The surface that the binder covers joins two kinds of ground. On one side, neighboring strands present a largely nonpolar patch, with Ile58, Val83, Ile87, Leu107 and Ile109 set among the more polar Glu59, Ser84, Arg89 and Tyr105. On the other, loops carry the charged residues Lys52, Lys86, Lys117 and Glu120, along with Asn85, Ser118 and Thr119. The target is a thioesterase superfamily protein from Parvarchaeum acidophilus, and the chain shown may be one domain of it. The binder is an antibody Fv whose heavy and light variable domains are called HC and LC here. Residues are numbered sequentially along each chain. The structures are computed models, and the direction of every change in binding is likewise a computational prediction that no measurement has confirmed.

Target sequence: MENMYSFAEDVKIYDTDAQGIVHYAGYYRFFTDAMQEFIRSKGYKFPIIDDKHWFVVIESNAKYIKSARLGETLTTYLTISKVSNKIIRFDFDIKRDDDIICQGYLLHICIDKNSWKSTEIPQELLDLLNK

Starting binder sequence: VH: DVQLQESGPSLVKPSQTLSLTCSVTGDSITNDYWSWIRKFPGNRLEYMGYVNDEGKTAYNPSLKSRISITRDTSKNQYYLDLNSVTTEDTATYYCANDDGDYWGQGTLVTVSA VL: DIVLTQSPATLSVTPGNSVSLSCRASQSIYVVLHWYQQKSHESPRLLIKYAKIRESGIPSRFSGSGSGTDFTLSINSVETEDFGMYFCQQSDNDLLTFGGGTKLEIK

Here is the predicted structure of the unmutated complex.
């Protein structure tokens, strides 16, 4: 029943330009909020997963399909399209009702926060991600 | 700074075990992932595997039945054992951290009767 | 296995000219591709990680680009110290693989 995570939130004034239209950069907040809440739902903090591990973005992408306005509620759907020992990619669809507003992804590598070297994603988290 | 040096025999007979040591100075081997890479005649590079900061290993599947990577944190060394070698294992063997920032100088190992 | 195909196998250039080296992956590796230089009698040296991030101490004449399956290492105004072998390497999955290399030589 939980094959896809979703997170709904309102467009805020800080997401928009002077006409109340969401900035291209504002959609990354929706991606990040959905991802943060997903990871927190698994018992971890984001981007610091625990005392040792961070997820660091190494590539991001967004496609802007339709505009969204101040006060609208957008639902961000999150899926995981790539998991390896050290790499995780989150894909996002932002929708207003049935309309696709924005699509994108965030590609991460797991880093040891003290040494700043790549490190394996904690096995407990990998197990919770259905792999 | 961080330095790696390979040591071990330059000649190994077929069917024997190739054993190499990587000595690490300038950092503790508990602070990084440490790997072995080899370069065949003809300039082909092959990743062999690593031992991580907690002592866990991951190996190239093509070598999985023959390879062992171990470490000794008290000596700050990690090791390669490759069993049942053939002449096709003749290569220059490098130790390196897995992110590729630090490499040893490499050691040529010839497998021949 | 993810196969990385580098082309050309050999590239002859007069110092001062610019060159581009190609690396093609057999499947998408996103940006999880790294470039190494290996000069004669030396160990490999990491130049570029994650397709486009230059390592500390690497001259700005080196740059990387690409994502997915097609990647390029560019060298603006080649210097005599740049001649040698160049390898791409992916770490997108747990089996790291290298390309076959491009030899950069003086024309």
């Amino acid at each position: 029943m939980e094959n896809m995570y979703s997170f709904a939130e309102d467009v805020k004034i800080y997401d928009t330009d002077a006409q109340g239209i969401v900035h291209y950069a504002g959609y990354y907040r929706f991606f990040t909020d959905a991802m943060q809440e997903f990871i927190r739902s698994k018992g971890y903090k984001f981007p610091i997963i625990d005392d040792k591990h961070w997820f660091v973005v190494i590539e991001s992408n967004a496609k802007y399909i339709k505009s969204a306005r101040l006060g609208e509620t957008l639902t961000t759907y999150l899926t995981i399209s790539k998991v390896s020992n050290k790499i995780i990619r989150f894909d996002f669809d932002i929708k207003r009702d049935d309309d696709i507003i924005c699509q994108g992804y965030l590609l991460h590598i797991c880093i040891d926060k003290n040494s700043w070297k790549s490190t394996e994603i904690p096995q407990e988290l990998l197990d919770l991600l259905n792999k | 700074d961080v330095q790696l040096q390979e040591s071990g025999p330059s000649l190994v007979k077929p069917s024997q075990t190739l054993s190499l040591t990587c000595s690490v100075t300038g950092d503790s081997i508990t602070n990084d992932y440490w790997s072995w890479i080899r370069k065949f005649p003809g300039n082909r590079l092959e990743y062999m595997g690593y031992v991580n900061d907690e002592g866990k290993t991951a190996y190239n599947p093509s070598l999985k039945s023959r390879i062992s990577i171990t470490r000794d944190t008290s000596k700050n060394q990690y090791y390669l054992d490759l069993n049942s070698v053939t002449t096709e294992d003749t290569a220059t063997y490098y130790c390196a951290n897995d992110d590729g920032d630090y490499w040893g100088q490499g050691t040529l190992v010839t497998v021949s009767a | 296995d993810i196969v990385l195909t580098q082309s050309p196998a050999t590239l002859s250039v007069t110092p001062g000219n610019s060159v581009s080296l190609s690396c093609r992956a057999s499947q998408s590796i996103y940006v999880v591709l790294h470039w190494y230089q290996q000069k004669s009698h030396e160990s490999p040296r990491l130049l570029i990680k994650y397709a486009k991030i230059r390592e500390s101490g690497i001259p700005s004449r080196f740059s990387g680009s690409g994502s997915g399956t097609d990647f390029t290492l560019s060298i603006n105004s080649v210097e005599t110290e740049d001649f040698g072998m160049y390898f791409c390497q992916q770490s997108d999955n747990d089996l790291l693989t290298f390309g076959g290399g491009t030899k950069l030589e003086i024309k």

In the starting model, HC lies over the charged loops. Its Asp32, Asp53 and Asp98 form salt bridges with target Lys117, Lys52 and Lys86, while Tyr33 and Tyr50 reach Glu120. LC covers the strands with Tyr30, Val31, Val32 and Tyr50, and its Asp92 and Asp94 meet target Lys82 and Asn85.

The first candidate combines Y50W in CDR-H2 of HC with Y50H in CDR-L2 of LC. Predicted binding verdict for the pair: worsened. In the starting design, HC Tyr50 hydrogen-bonds to target Glu120, and LC Tyr50 rests against target Ile58 and Ile109. The variant is not placed with confidence, so its new contacts cannot be read. Histidine is smaller and more polar than tyrosine, which may suit the two isoleucines less well, but the mutations are not separated. The starting design remains the reference.

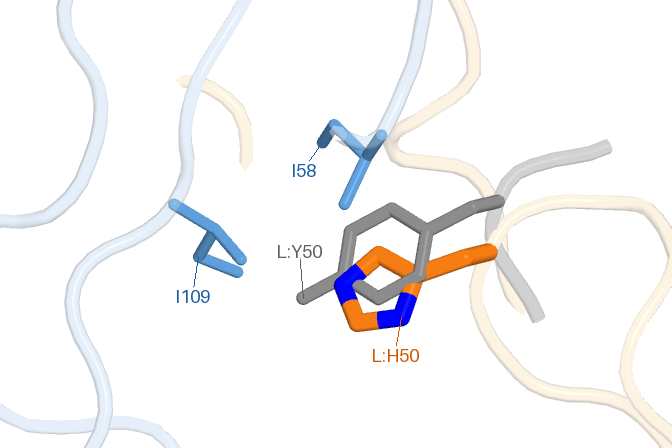
LC Y50H near target Ile58 and Ile109, with the old side chain in gray, the new one in orange and the target's residues in blue. In every panel, a dashed line is a polar contact in that particular model; the discussion ignores those that don't recur across predictions.

The second candidate carries a single mutation, Y33L, in CDR-H1 of HC. The model suggests that Y33L leaves affinity for the target much higher than before. Tyr33 touches target Lys86, Thr119 and Glu120, and hydrogen-bonds to Thr119 and to the backbone of Glu120. Leu33 keeps only the packing against Thr119. Nearby, HC Tyr50 and Asn52 now pack against Glu120, while LC Asp94 loses its hydrogen bond to the side chain of Asn85. These contacts do not account for so large a predicted gain, although the smaller leucine may leave its neighbors more room. Y33L is carried forward.

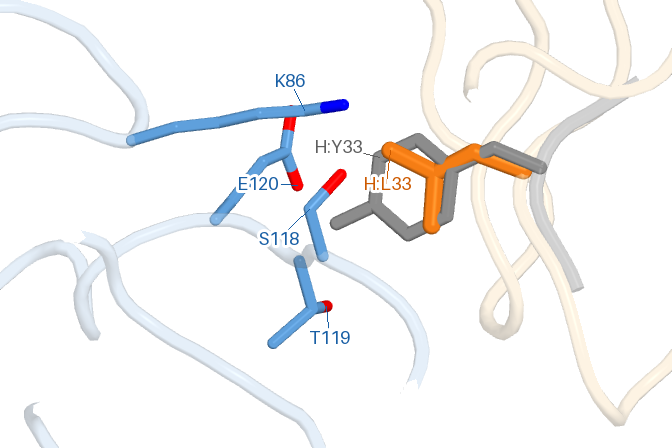
HC Y33L near target Lys86, Ser118, Thr119 and Glu120.

The third candidate places D94S in CDR-L3 of LC. With D94S in place, the target is predicted to be engaged about as well as by the best design so far. Asp94 packs against target Ser84 and Asn85 and hydrogen-bonds to the backbone of Asn85; Ser94 retains only the packing against Asn85. Elsewhere, HC Asp99 gains a salt bridge with target Lys86, and the backbone of LC Asp92 a hydrogen bond to Ser84. These gains may offset the local loss. The Y33L design stays in place.

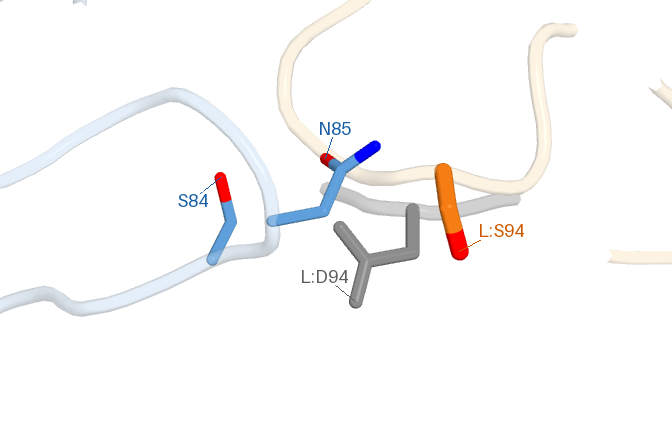
LC D94S near target Ser84 and Asn85.

The fourth candidate tests D94Q at the same LC position. The predicted effect of D94Q on binding is neutral. Like serine, glutamine packs against target Asn85 but gives up the contact with Ser84 and the hydrogen bond to the backbone of Asn85. On HC, Asp27 gains a salt bridge with target Lys117 and Leu33 packs against Glu120, while Asp53 comes close to the like-charged Glu120. Gains and losses again appear to balance, and the best design so far is unchanged.

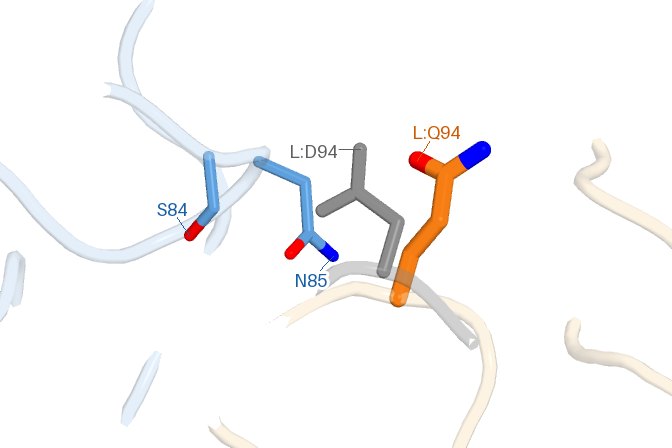
LC D94Q near target Ser84 and Asn85.

The fifth candidate makes three HC mutations: N52F and D53G in CDR-H2, and D99K in CDR-H3. Predicted binding verdict for this set: much worsened. Before the change, Asn52 hydrogen-bonds to and packs against target Glu120, Asp53 pairs with Lys52, and Asp99 hydrogen-bonds to Ser118 through both its side chain and its backbone. No reliable placement emerges for the variant. Lys99 would bring positive charge to a surface that already holds Lys86 and Lys117, a plausible source of repulsion, though the share of each mutation is unknown. The Y33L design is kept.

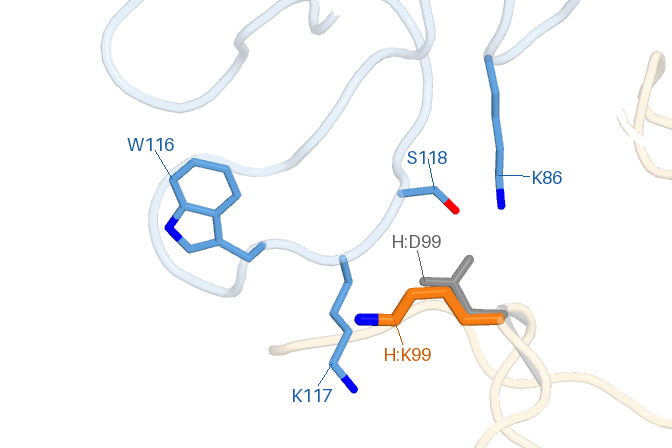
HC D99K, laid onto the earlier design's pose, near target Lys86, Trp116, Lys117 and Ser118.

The sixth candidate joins A58T in CDR-H2 of HC to D94N in CDR-L3 of LC. The model suggests that the pair leaves affinity for the target higher than before. HC Ala58 is only marginally in contact with target Asn85, whereas Thr58 hydrogen-bonds to it. LC Asn94 keeps the contacts of Asp94 with Ser84 and Asn85 and adds a hydrogen bond to the side chain of Asn85. HC Asp99 also gains a salt bridge with Lys86. Polar side chains on both chains now meet the polar Asn85, a likely but unseparated benefit. Both mutations are carried forward.

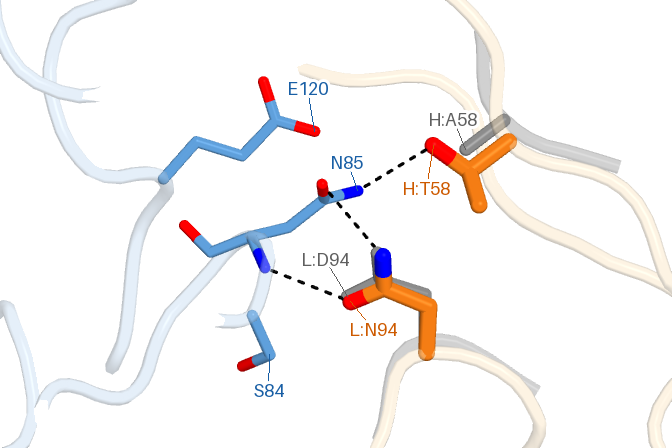
LC D94N and HC A58T near target Ser84, Asn85 and Glu120.

The seventh candidate combines L33P and D53S in HC with N94T in LC. With these mutations in place, the target is predicted to be engaged far worse than by the best design so far. The residues replaced are Leu33, which packs against target Thr119; Asp53, which pairs with Lys52; and Asn94, which packs against Ser84 and Asn85 and hydrogen-bonds to Asn85. The new pose is too uncertain to interpret. Serine cannot supply the charge that Asp53 offers Lys52, which may contribute, but no single mutation can be blamed. The sixth candidate remains the best design so far.

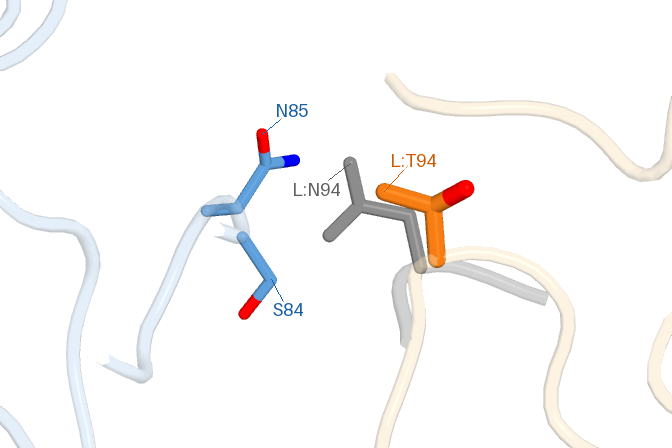
LC N94T, laid onto the earlier design's pose, near target Ser84 and Asn85.

The eighth candidate carries D32N and T58Y in HC and V31T in CDR-L1 of LC. The predicted effect of this set on binding is detrimental. HC Asn32 still packs against target Lys117, and LC Thr31 adds hydrogen bonds to Glu59 from both its backbone and its side chain. HC Tyr58, however, keeps no stable contact with the target, so the hydrogen bond from Thr58 to Asn85 disappears. LC Tyr30 and Asn94 also lose packing against Tyr105 and Ser84. The bulk of Tyr58 may be a poor fit beside Asn85, although the three changes are not isolated. The reference does not change.

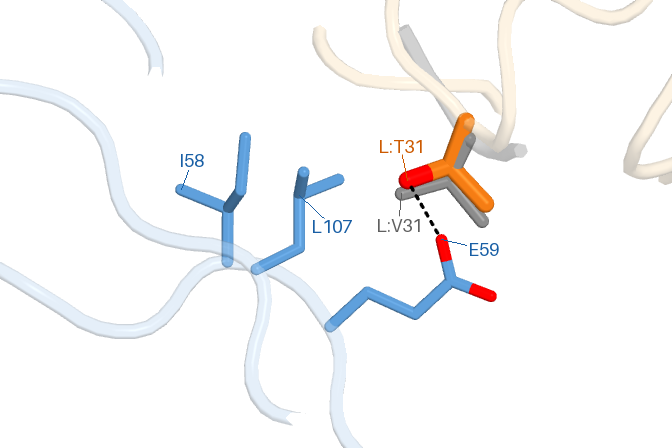
LC V31T near target Ile58, Glu59 and Leu107.

The ninth candidate brings together Y50N and D99Y in HC and Y30E in LC. Predicted binding verdict for the combination: much worsened. HC Asn50 scarcely meets target Glu120, where Tyr50 packs and hydrogen-bonds. HC Tyr99 packs against Lys117 but loses the salt bridge with Lys86 and the hydrogen bonds to Ser118. LC Glu30 forms salt bridges with Lys82 and Arg89, yet the whole binder shifts on the target. The new charge pairs apparently do not compensate for what is lost. The sixth candidate is retained.

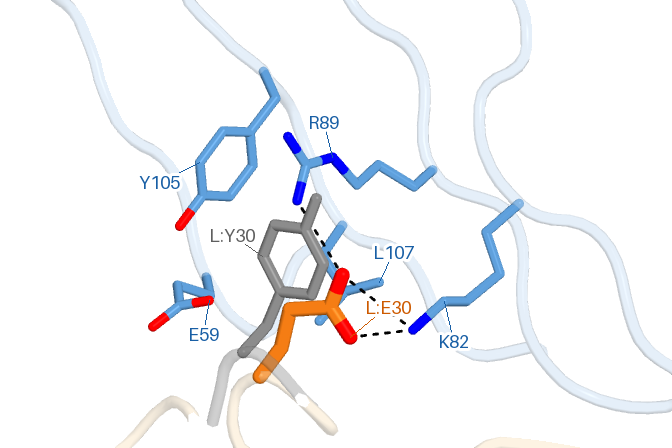
LC Y30E near target Glu59, Lys82, Arg89, Tyr105 and Leu107.

The tenth candidate unites N52S in HC with D92V and N93S in CDR-L3 of LC. The model suggests that this set leaves affinity for the target higher than before. HC Ser52 still packs against target Glu120 but loses the hydrogen bond of Asn52. LC Val92 gives up the salt bridge of Asp92 with Lys82 and lies at the edge of Val83, Ser84 and Ile87; Ser93 makes little contact, much like Asn93. Valine may suit its partly nonpolar surroundings, but the contacts do not clearly explain the gain, and the credit cannot be divided. All three mutations are carried forward.

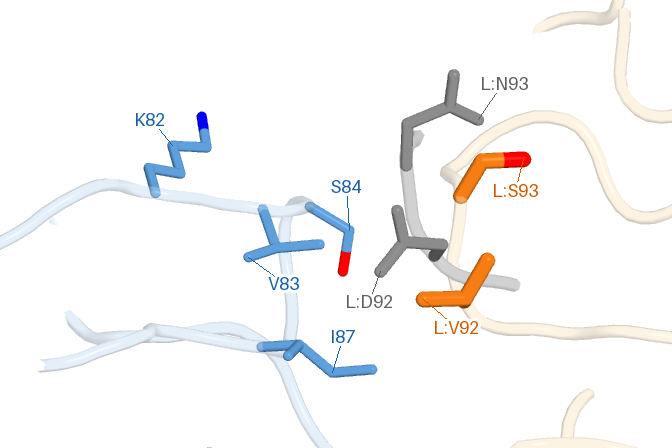
LC D92V and N93S near target Lys82, Val83, Ser84 and Ile87.

The eleventh candidate introduces Y50D and D98Q in HC and V31Q in LC. With them in place, the target is predicted to be engaged far worse than by the best design so far. HC Tyr50 previously packs against target Glu120 and hydrogen-bonds to it and to Asn85, HC Asp98 pairs with Lys86, and the backbone of LC Val31 hydrogen-bonds to Glu59. The model gives no dependable view of the replacements. Gln98 lacks the negative charge that matches Lys86, one possible factor among three. The tenth candidate stays the best design so far.

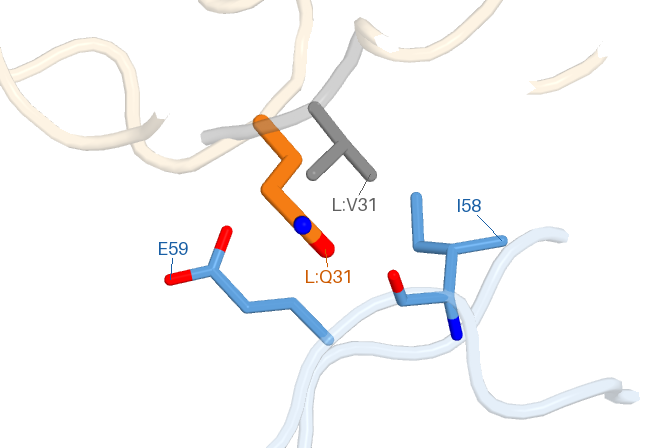
LC V31Q near target Ile58 and Glu59.

The twelfth candidate pairs Y50F in HC with Y30F in LC. The predicted effect of the pair on binding is detrimental. Both phenylalanines keep packing, HC Phe50 against target Glu120 and LC Phe30 against Glu59, Arg89, Tyr105 and Leu107. What disappears is the hydrogen bonding of HC Tyr50 to Asn85 and Glu120, and of LC Tyr30 to Arg89. HC Thr58 and Asp99 also lose their polar contacts with Asn85 and Lys86. The missing hydroxyl groups probably matter, though the two positions are not distinguished. The tenth candidate is kept.

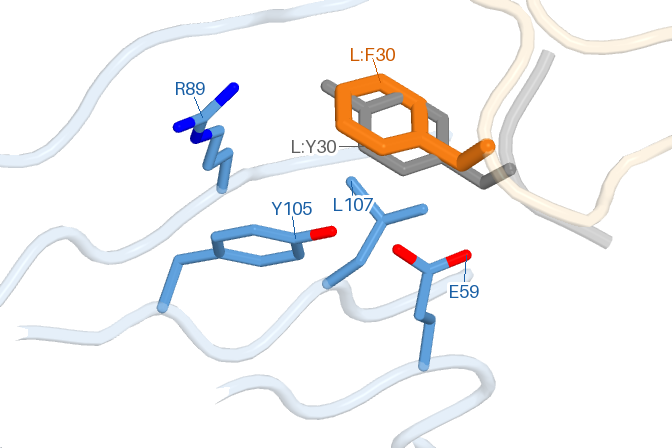
LC Y30F near target Glu59, Arg89, Tyr105 and Leu107.

The thirteenth candidate tests V31F alone in LC. Predicted binding verdict for V31F: worsened. Val31 hydrogen-bonds to target Glu59 through its backbone; Phe31 packs against Glu59 instead, and the hydrogen bond is gone. The larger ring may prevent the backbone from settling as before. Here the predicted loss belongs to one mutation, and the reference stands.

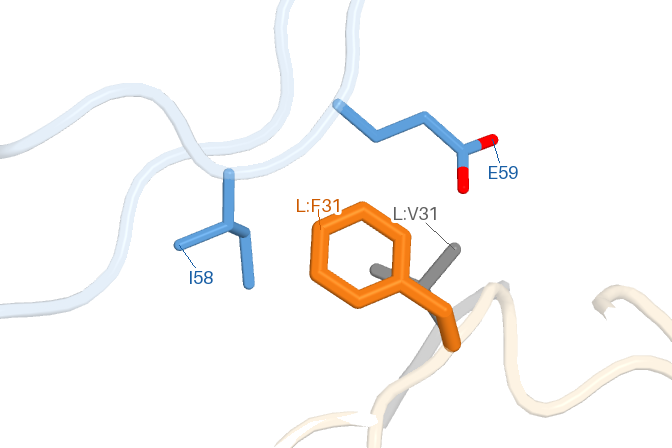
LC V31F near target Ile58 and Glu59.

The fourteenth candidate combines Y50D and D99Q in HC. The model suggests that the two leave affinity for the target far lower than before. Tyr50 serves Asn85 and Glu120 on the target, while Asp99 pairs with Lys86 and hydrogen-bonds to the side chain and backbone of Ser118. The replacements are not confidently positioned. Asp50 would put a negative charge near Glu120, a likely source of repulsion, but Gln99 also removes a charge suited to Lys86. The best design so far remains the tenth candidate.

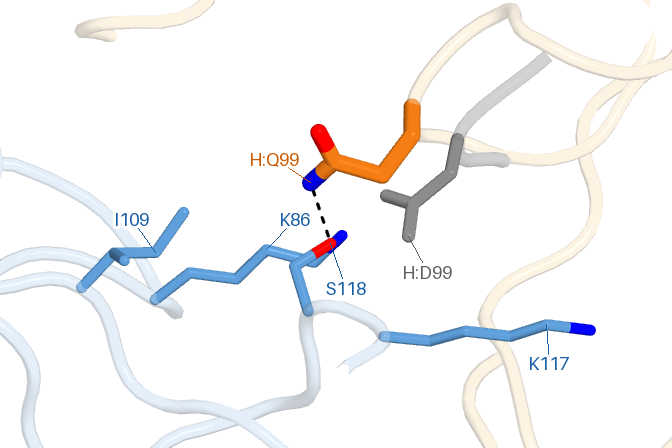
HC D99Q near target Lys86, Ile109, Lys117 and Ser118.

The fifteenth candidate joins T58N in HC to Y30K in LC. With both in place, the target is predicted to be engaged worse than by the best design so far. HC Asn58 has only a faint contact with target Asn85, without the hydrogen bond of Thr58. LC Lys30 still packs against Glu59, Tyr105 and Leu107, but it replaces a hydrogen bond to Arg89 with a like charge nearby. That repulsion may contribute, as may the loss of the backbone hydrogen bond from LC Val31 to Glu59. The design is not adopted.

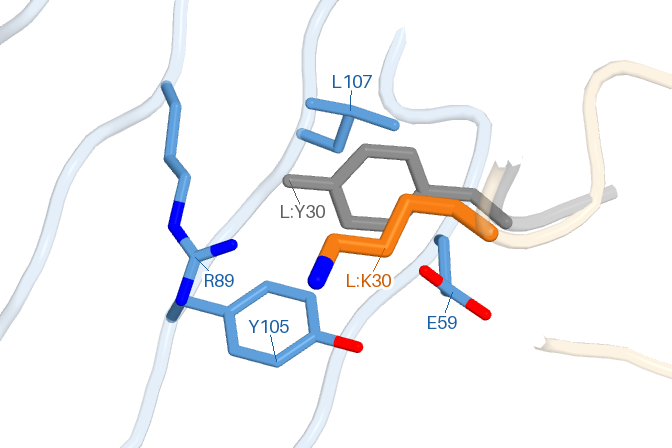
LC Y30K near target Glu59, Arg89, Tyr105 and Leu107.

The sixteenth candidate sets N97D in CDR-H3 of HC beside V32G and Y50D in LC. The predicted effect of the set on binding is strongly detrimental. HC Asp97 gains a salt bridge with target Lys117. On LC, however, Gly32 loses the packing of Val32 against Ile87, and Asp50 loses that of Tyr50 against Ile109. Removing nonpolar surface from two isoleucines plausibly outweighs the added charge pair, though the mutations are tested only together. The tenth candidate holds its place.

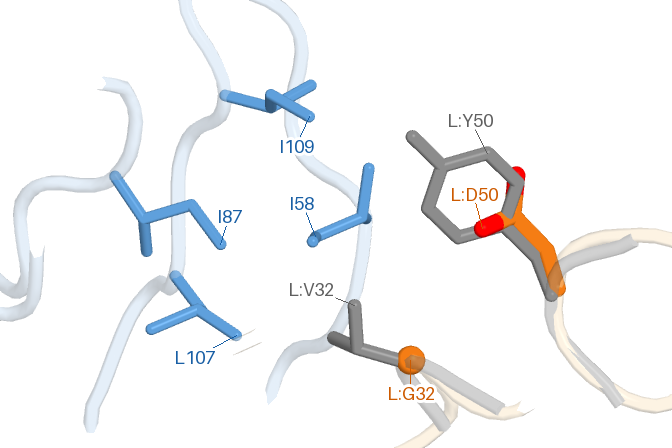
LC V32G and Y50D near target Ile58, Ile87, Leu107 and Ile109.

The seventeenth candidate places T30F in CDR-H1 of HC. Predicted binding verdict for T30F: steady. Thr30 lies at the margin of the interface, with slight contact to target Lys52, and Phe30 has no lasting contact at all. LC Tyr50 gains packing against Ile58, without a clear predicted benefit. A position that hardly meets the target can apparently change with little consequence, and T30F is not carried forward.

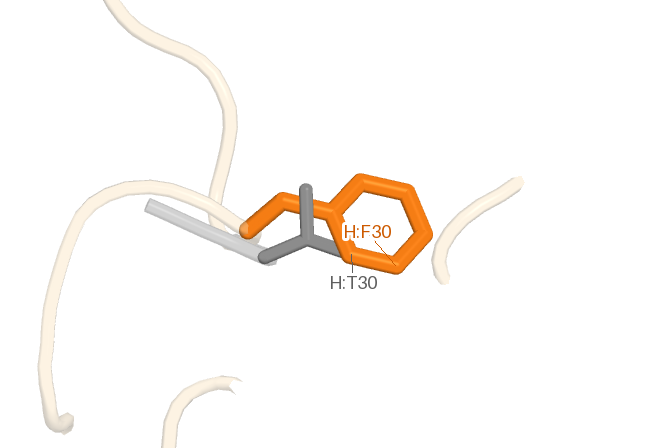
HC T30F, with no target residue close enough to be drawn.

The overall best is therefore the tenth candidate, which carries Y33L, N52S and A58T in HC and D92V, N93S and D94N in LC. It is predicted to bind far better than the starting design, and its modelled interface is confident.

Final binder sequence: VH: DVQLQESGPSLVKPSQTLSLTCSVTGDSITNDLWSWIRKFPGNRLEYMGYVSDEGKTTYNPSLKSRISITRDTSKNQYYLDLNSVTTEDTATYYCANDDGDYWGQGTLVTVSA VL: DIVLTQSPATLSVTPGNSVSLSCRASQSIYVVLHWYQQKSHESPRLLIKYAKIRESGIPSRFSGSGSGTDFTLSINSVETEDFGMYFCQQSVSNLLTFGGGTKLEIK

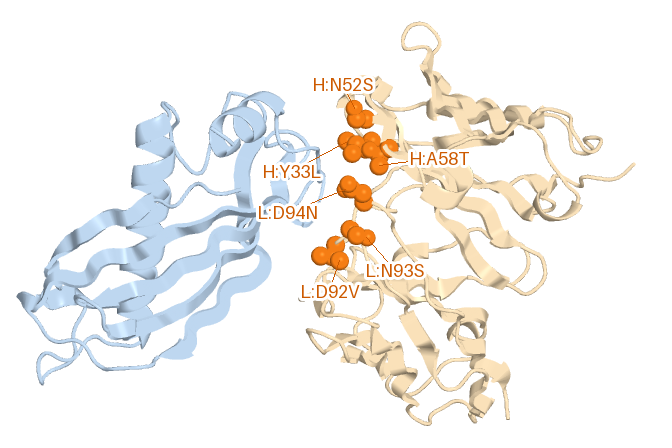
The whole final complex, with the target in pale blue, the binder in pale orange and the side chains that differ from the start as orange spheres.

Taken together, the predictions favor a binder that answers each part of this surface in kind. Toward the lysines of the loops, HC calls for acidic side chains: Asp53 for Lys52, and Asp98 and Asp99 for Lys86, with Asp99 also holding Ser118. Every candidate that replaces one of them is predicted to be far worse, though always alongside other mutations. HC position 50 favors tyrosine, which combines packing with hydrogen bonds to Asn85 and Glu120; tryptophan, asparagine, aspartate and phenylalanine all appear in weaker predicted combinations. HC position 33 favors leucine over tyrosine, the clearest single result.

Around Asn85, small polar side chains look suitable: threonine at HC 58 and asparagine at LC 94, although position 94 tolerates serine and glutamine in the model. Against the strands, LC favors Tyr30, Val31, Val32 and Tyr50. Phenylalanine at position 31 is unfavorable by itself, while the evidence at the other three comes from combined mutations. What the predictions advise against is added positive charge near Lys86, Lys117 or Arg89, negative charge near Glu120, and the loss of nonpolar surface over Ile87 and Ile109. A new salt bridge is no guarantee of a gain, since candidates that add one at LC 30 or HC 97 still fall far behind when other contacts are lost.